User: How can a small helical binder cover a site where greasy and aromatic side chains lie among charged and polar ones, which are costly to take out of water? The target is a STAS domain-containing protein from Paraglaciecola, possibly just one domain of it, and the design is a 76-residue minibinder.

Target sequence: MSDSNTSRMTVDNDPTSPERFVLSGSLNRDTVPYFWRNSLQQLASAQSDDKPLTLDLNNVKHIDTAGLAWIMNLIRDTKQKNIQFKIANPPTTLLNLAKISDVERFLPLQ

Starting binder: SEEVKKKALKFFELIFNNMFPGMEELKKKVRKEYEEAAKIKLEKIKNLSEEDQILLMINLIFGIIFLAYLEEKKNQ

Here is the predicted structure of the unmutated complex.
């Protein structure tokens, strides 16, 4: 087990479930600025015509308002491109941050 | 719309304070840049639904603050 996840944000995509993206690590002020441009394009380019994407947050350890902003930006970008995605396994912290920021109704939960 | 402006400003404050804790001088500068861009953006999007306006304003905030963050890291 390496120390690679203490200040990192990674995205895994299993070939047997290409519509599912598993985020791991931290979504915070230290990870999101270096990650956000590439991740949004990666998710957008993975969209197939018949399968909505799933963003699985089960392995996210920490999230702050920068992570919330990243998610909101992803929602906006995918909506503009008519790409559908759902959030699976949202941490309670994300839900609380979204409530405080009055943006909970925008989260595509399921 | 005043509700969109209020919500966007709240989101700006939350994001900025997270990215730049205690940096009040930078906050004044970046807030001025945001306010100038927001005035133009809100006029262009005024015919969209309130929900779409909020999402677009959050995108503007995200871009301005994170660009400022990357610029600050370059200078450090």
């Amino acid at each position: 087990m390496s120390d690679s996840n203490t200040s990192r944000m990674t995205v895994d995509n299993d070939p047997t479930s290409p519509e599912r993206f598993v985020l791991s690590g931290s979504l915070n002020r230290d990870t999101v600025p270096y990650f956000w441009r590439n991740s949004l394009q990666q998710l957008a380019s993975a969209q197939s015509d018949d399968k909505p994407l799933t963003l699985d947050l089960n392995n996210v350890k920490h999230i702050d308002t920068a992570g919330l902003a990243w998610i909101m930006n992803l929602i906006r970008d995918t909506k503009q491109k008519n790409i559908q995605f759902k959030i699976a396994n949202p941490p309670t912290t994300l839900l609380n941050l979204a409530k405080i920021s009055d943006v909970e109704r925008f989260l595509p939960l399921q | 719309s005043e509700e969109v402006k209020k919500k966007a400003l709240k989101f700006f404050e939350l994001i900025f304070n997270n990215m730049f804790p205690g940096m009040e001088e930078l906050k004044k500068k970046v807030r001025k840049e945001y306010e100038e861009a927001a005035k133009i953006k809100l006029e262009k999007i005024k015919n969209l639904s309130e929900e779409d306006q909020i999402l677009l304003m959050i995108n503007l905030i995200f871009g301005i603050i994170f660009l400022a963050y990357l610029e600050e890291k370059k200078n450090q």

Reply: It has to fit the nonpolar surface closely while leaving polar groups either wet or paired with a partner. Every structure and outcome here comes from computation, not measurement. Each mutant is made from, and compared with, the best design so far, called the incumbent. The starting binder has no reliably predicted position on the target.

User: What does p.Asn18Asp do in the binder's first helix?

Reply: It ranks about the same, so the starting design remains the incumbent. Aspartate keeps roughly the shape of asparagine while adding a negative charge. Neither version docks with confidence, so there are no dependable contacts to compare.

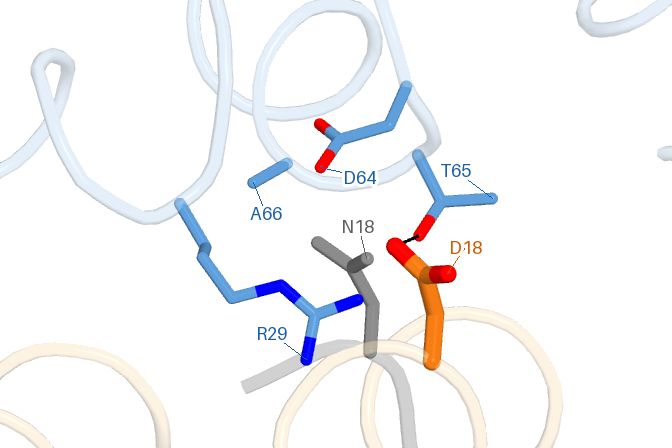
The binder's p.Asn18Asp is shown with the old side chain gray, the new one orange, and target Arg29, Asp64, Thr65 and Ala66 blue. Only one of the repeated predictions is pictured each time, with dashes for its possible hydrogen bonds; the discussion ignores those that don't recur across predictions.

User: And p.Met19Lys, next door?

Reply: This mutant ranks worse, and Met19 stays. A flexible nonpolar side chain gives way to one with a charged tip. Lost hydrophobic character may be the cost, but neither binder is placed well enough to tell.

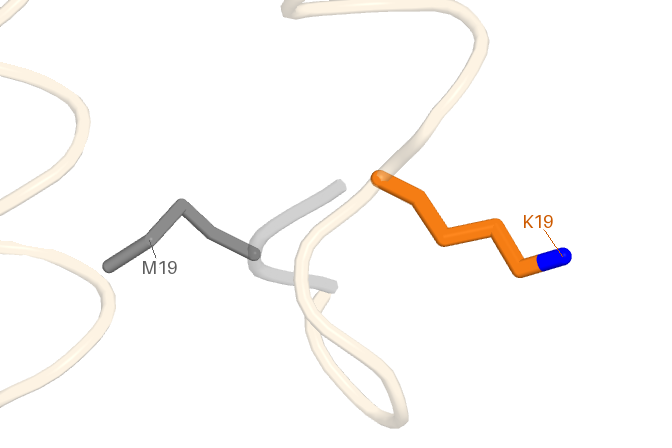
For p.Met19Lys, the old binder is laid onto the new pose, with no target residue near enough to draw.

User: How does p.Leu70Val fare in the third helix?

Reply: The ranking hardly moves, and Leu70 is kept. Valine is shorter and branches closer to the backbone, though it is still nonpolar. The binding arrangement is uncertain with either residue.

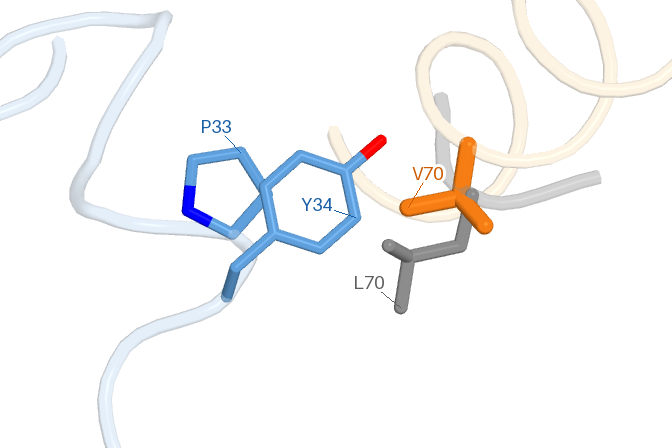
The p.Leu70Val mutation appears beside target Pro33 and Tyr34.

User: What about p.Leu55Lys, earlier in that helix?

Reply: Predicted affinity is lower, so the mutation is dropped. Lysine is much harder to bury than leucine, which could matter either in the binder's core or against the target. Without a settled pose for either, that remains a guess.

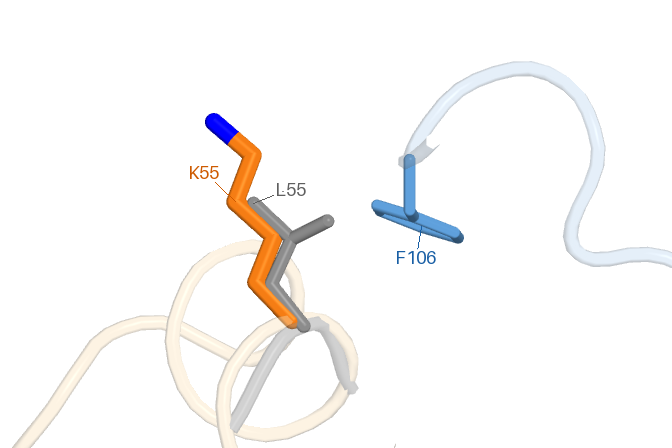
Target Phe106 is drawn with p.Leu55Lys, the old binder overlaid on the new pose.

User: What happens with p.Ile15Lys in the first helix?

Reply: It ranks lower than the incumbent and is set aside. A compact hydrocarbon becomes a long, positively charged side chain. The position may prefer something nonpolar, although neither model offers trustworthy contacts to show why.

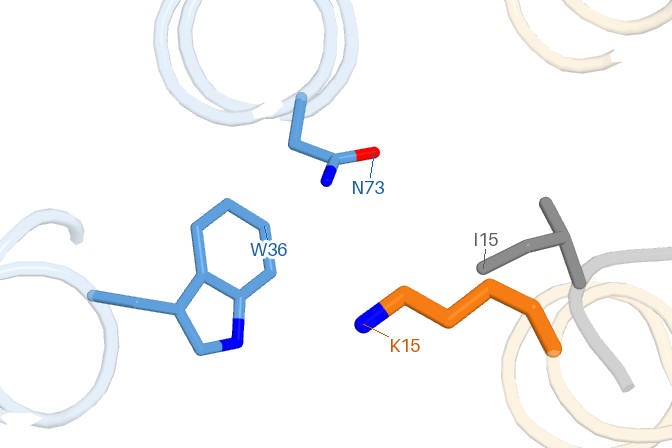
The p.Ile15Lys mutation is shown with target Trp36 and Asn73, the old binder superposed on the new pose.

User: How about p.Leu55Phe?

Reply: That ranks worse, leaving Leu55 in place. Phenylalanine stays hydrophobic but brings a larger, rigid ring. Docking is still unresolved; since lysine also loses here, both shape and polarity may count.

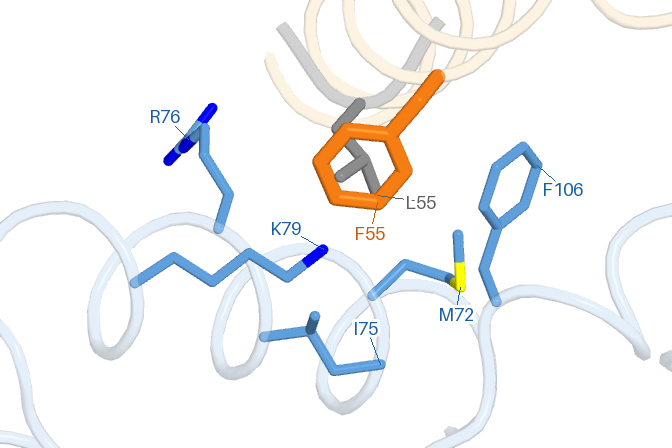
Target Met72, Ile75, Arg76, Lys79 and Phe106 are drawn around p.Leu55Phe.

User: What does p.Asn18Lys give?

Reply: A lower predicted affinity, so Asn18 is retained. Aspartate is tolerated at this position, which suggests that lysine's length or positive charge is the difficulty. Neither pose is firm enough to separate those explanations.

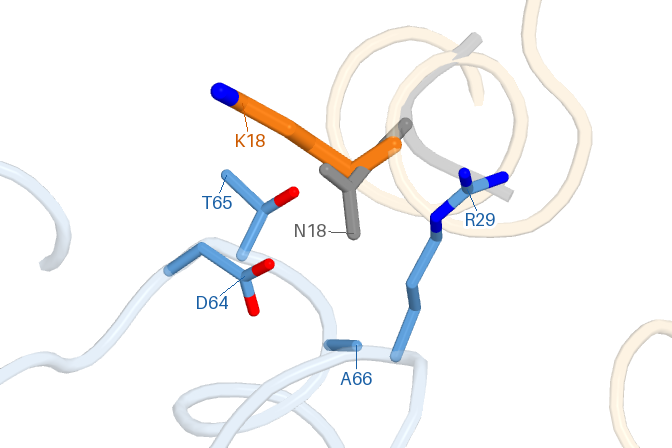
The p.Asn18Lys mutation appears with target Arg29, Asp64, Thr65 and Ala66.

User: And p.Met19Arg?

Reply: The mutant ranks lower and is not carried forward. Both positively charged replacements for the binder's Met19 lose ground, consistent with a preference for an uncharged, greasy chain. Again, no reliable interface is available to check this.

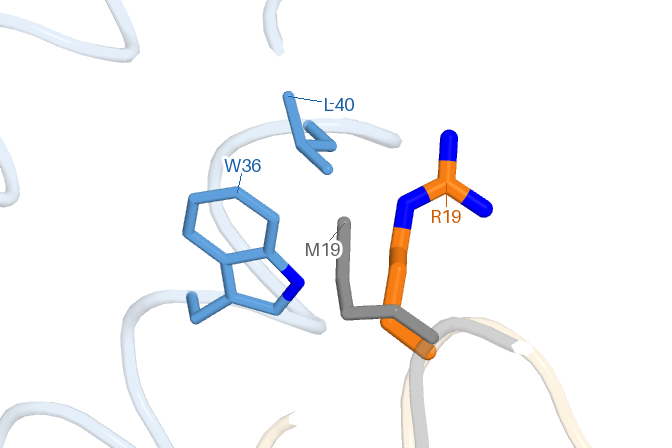
Target Trp36 and Leu40 accompany p.Met19Arg, with the old binder laid onto the new pose.

User: Where does p.Asn59Met, in the third helix, rank?

Reply: Worse than the incumbent, which keeps Asn59. Methionine removes an amide that can both donate and accept hydrogen bonds. Whether that causes the drop is unclear, because neither binder has a well-defined seat on the target.

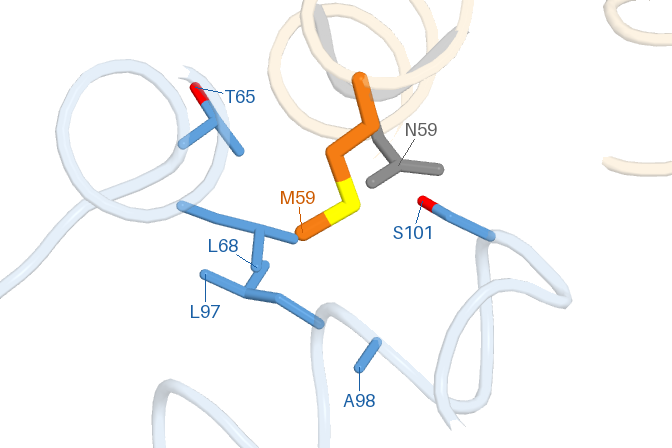
The p.Asn59Met overlay places the old binder on the new pose, near target Thr65, Leu68, Leu97, Ala98 and Ser101.

User: What is the result of p.Phe11Arg?

Reply: Predicted affinity is lower, and Phe11 stays. The first helix trades an aromatic ring for a strongly hydrated charge, plausibly losing useful packing surface. The placement is too uncertain, before and after, to name a lost partner.

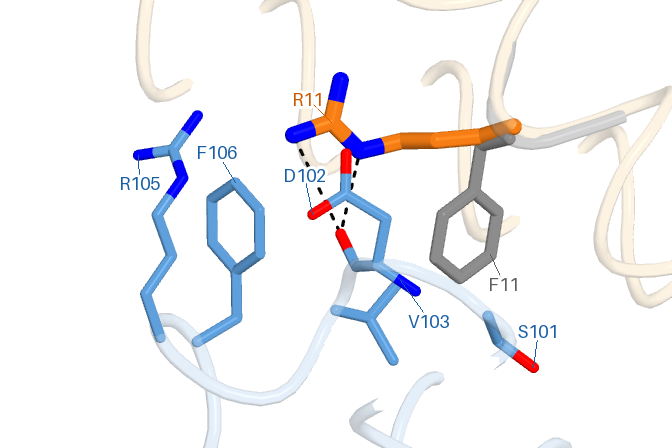
Target Ser101, Asp102, Val103, Arg105 and Phe106 are shown with p.Phe11Arg, the old binder overlaid on the new pose.

User: What about p.Ile15Leu?

Reply: It ranks far higher and becomes the incumbent. Where the Ile15 design has no dependable pose, Leu15 now rests against the target's Thr65, Ala66 and Ala69. These small side chains offer a shallow helical surface suited to a hydrocarbon.

Leucine and isoleucine are isomers, but leucine branches farther from the backbone and generally sits more comfortably in a helix. Better fit, a steadier first helix, or both may explain the gain. Together with the loss for lysine, this suggests that the position needs a nonpolar residue of a particular shape.

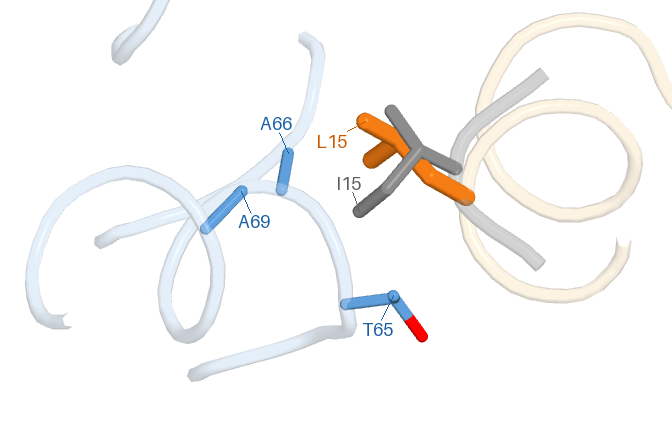
The p.Ile15Leu mutation is drawn with target Thr65, Ala66 and Ala69.

User: With Leu15 in place, how does p.Leu56Glu do?

Reply: This mutant ranks better and takes over as incumbent. In the third helix, Leu56 simply lies against target Arg76. Glu56 keeps that packing while adding a salt bridge to the arginine and a hydrogen bond to target Gln80. A carboxylate plausibly suits this polar patch better than leucine does.

The gain comes despite two changes elsewhere: binder Lys41 now sits near the similarly charged target Arg76, and binder Pro21 loses contact with target Arg29.

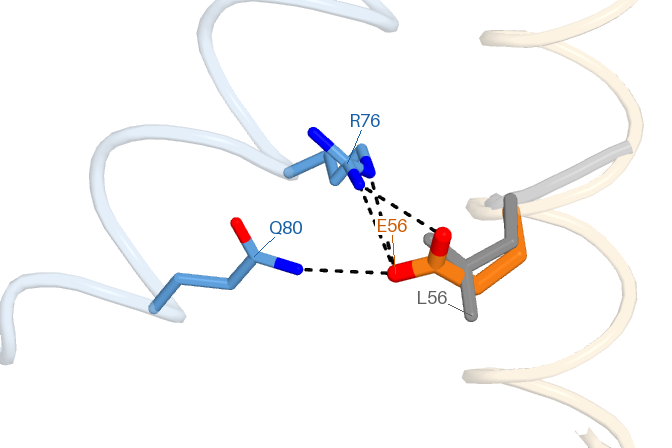
Target Arg76 and Gln80 appear beside p.Leu56Glu.

User: What does p.Asn59Asp do?

Reply: It ranks level with the incumbent, so Asn59 remains. The asparagine leans on target Arg76; aspartate does too, and also forms a salt bridge with it and a hydrogen bond to target Asn73. The cost of stripping water from a new charge may cancel the benefit of those pairings.

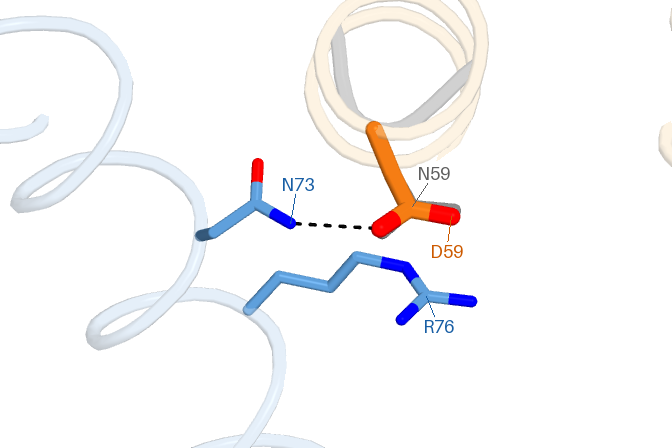
The p.Asn59Asp mutation is shown with target Asn73 and Arg76.

User: And p.Gly63Glu, a turn farther along the third helix?

Reply: Predicted affinity is essentially unchanged, and Gly63 is kept. Glycine has no consistent target partner, whereas glutamate reaches target Trp36. Meanwhile, binder Asn59 gains a hydrogen bond to target Asn73, and binder Asn18 loses its backbone hydrogen bond to target Arg29. These changes may roughly balance.

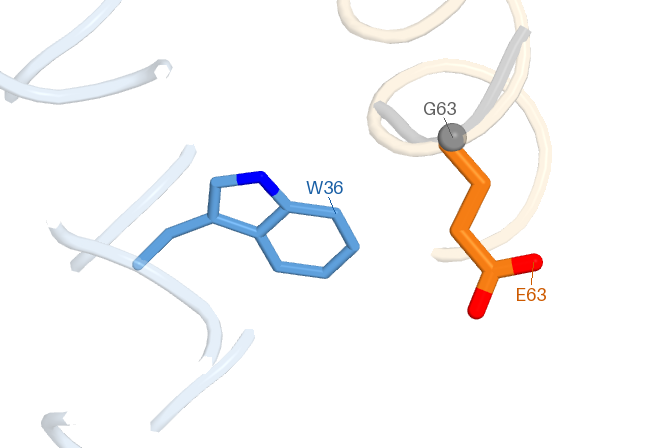
Target Trp36 is drawn next to p.Gly63Glu.

User: How does p.Phe62Ser fare?

Reply: It ranks higher, and Ser62 joins Leu15 and Glu56 in the incumbent. From the third helix, Phe62 presses against target Val32, Trp36, Ala69, Trp70 and Asn73. Serine keeps the contact with Trp36 and hydrogen-bonds to Asn73.

Elsewhere, binder Met19 meets target Pro33, while binder Asn59 and Tyr69 gain hydrogen bonds to target Asn73 and Asp30, respectively. The backbone hydrogen bond from binder Asn18 to target Arg29 disappears. One reading is that the ring, for all its contacts, crowds the interface, and a smaller residue lets its neighbors settle.

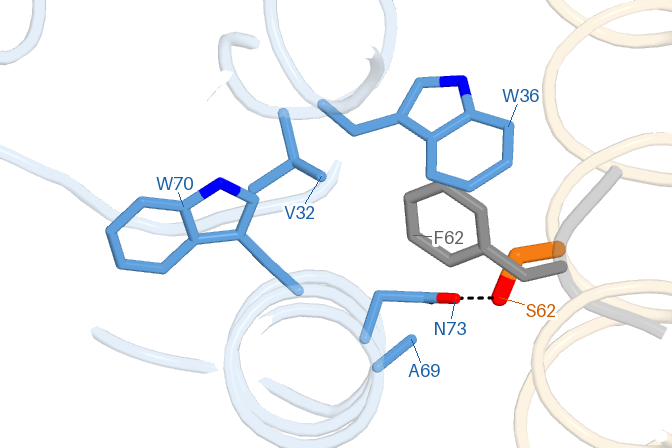
The p.Phe62Ser mutation appears among target Val32, Trp36, Ala69, Trp70 and Asn73.

User: What happens with p.Glu56Ile?

Reply: The two rank about equally, so Glu56 stays. Isoleucine only grazes target Arg76, giving up the salt bridge and the hydrogen bond to target Gln80. Binder Tyr69 also loses its bond to target Asp30, but binder Lys41 is no longer close to Arg76.

Relief of that repulsion might offset the losses. Glutamate's advantage over leucine therefore does not mean that a salt bridge is required, at least with Ser62 present.

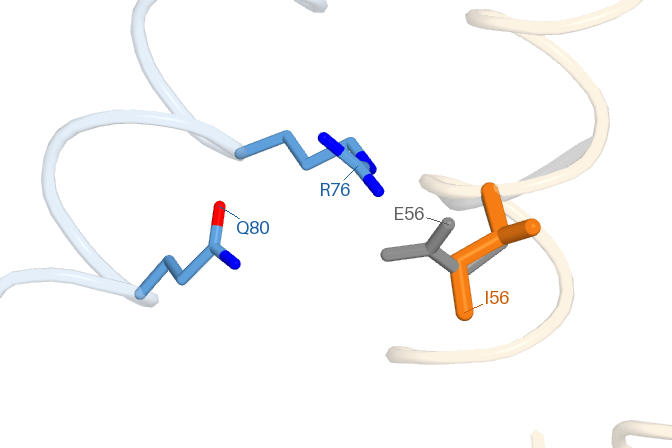
Target Arg76 and Gln80 are shown with p.Glu56Ile.

User: What about p.Gly63Lys?

Reply: There is no clear change in rank, and the incumbent stands. In this background Gly63 just brushes target Trp36 and Arg37. Lysine lies against both, but brings its positive charge near the arginine, so repulsion may cancel the extra packing.

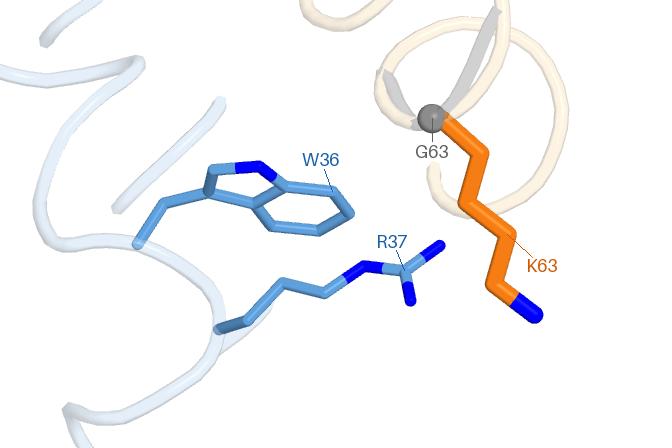
The p.Gly63Lys mutation is drawn beside target Trp36 and Arg37.

User: How does p.Ser62Leu compare?

Reply: Its predicted affinity is similar, and Ser62 is retained. Leucine exchanges the hydrogen bond to target Asn73 for packing on that residue and Ala69, while still touching Trp36. Binder Asn18 regains its backbone bond to target Arg29, but binder Met19 and Tyr69 lose their respective links to target Pro33 and Asp30. Serine's hydrogen bond thus looks replaceable, supporting the idea that removing the ring is what helps.

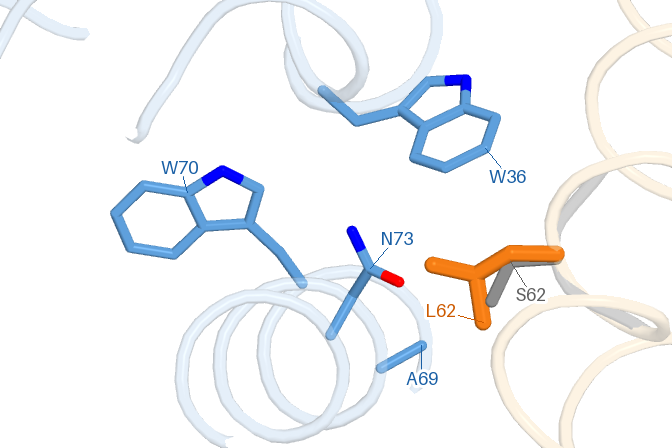
Target Trp36, Ala69, Trp70 and Asn73 surround p.Ser62Leu.

User: And p.Ser62Thr?

Reply: It ranks alongside the incumbent and is not adopted. Threonine preserves both the contact with target Trp36 and the hydrogen bond to target Asn73. Binder Asn18 recovers its backbone bond to target Arg29, while binder Met19 slips off target Pro33. There appears to be room for the extra methyl group, without any net benefit.

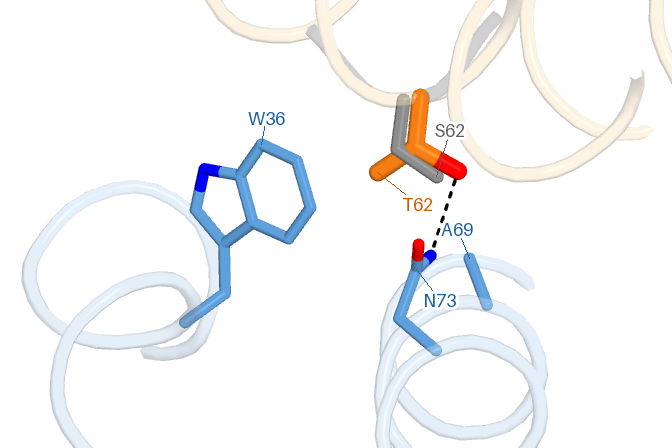
The p.Ser62Thr mutation is shown with target Trp36, Ala69 and Asn73.

User: Which design ranks best overall?

Reply: The one carrying p.Ile15Leu/p.Leu56Glu/p.Phe62Ser. It ranks far better than the start, and its interface is predicted with confidence.

Its sequence: SEEVKKKALKFFELLFNNMFPGMEELKKKVRKEYEEAAKIKLEKIKNLSEEDQILEMINLISGIIFLAYLEEKKNQ

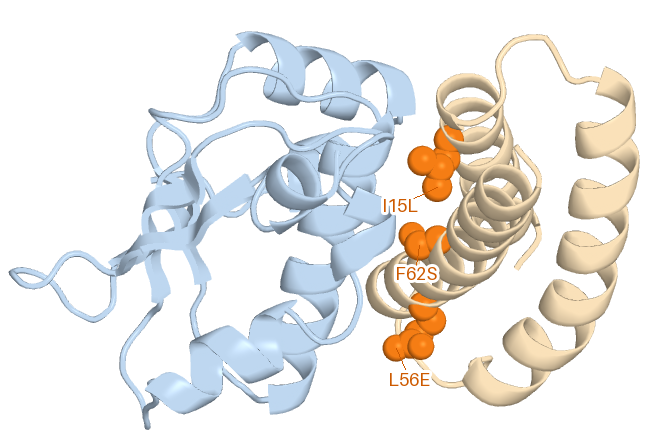
The whole complex shows the target in pale blue and the binder in pale orange, with the p.Ile15Leu/p.Leu56Glu/p.Phe62Ser side chains as orange spheres.

User: So what does this target want from a binder?

Reply: The predictions favor nonpolar packing from the binder's first and third helices. Leucine at position 15 covers target Thr65, Ala66 and Ala69, flanked by binder Phe11 on target Leu68 and Ala69, and binder Met19 on target Arg29 and Pro33. Binder Leu55 meets target Ile75, Arg76 and Phe106. Binder Ile58 covers target Met72, and binder Phe66 the patch around target Val32 and Trp36, though no mutant tests those two.

Around this packing, the models favor matched polar groups: binder Asn18 with target Asp64, binder Asn59 with target Asn73, and binder Glu56 with target Arg76 and Gln80, although isoleucine does comparably at 56. Binder position 62 suits something smaller than phenylalanine, whether serine, threonine or leucine, and glycine suffices at 63.

The predictions argue against phenylalanine at 62 and isoleucine at 15. They also disfavor positive charge at binder positions 11, 15, 18, 19 and 55, phenylalanine at 55 and methionine at 59, although those comparisons come from designs whose placement on the target is uncertain.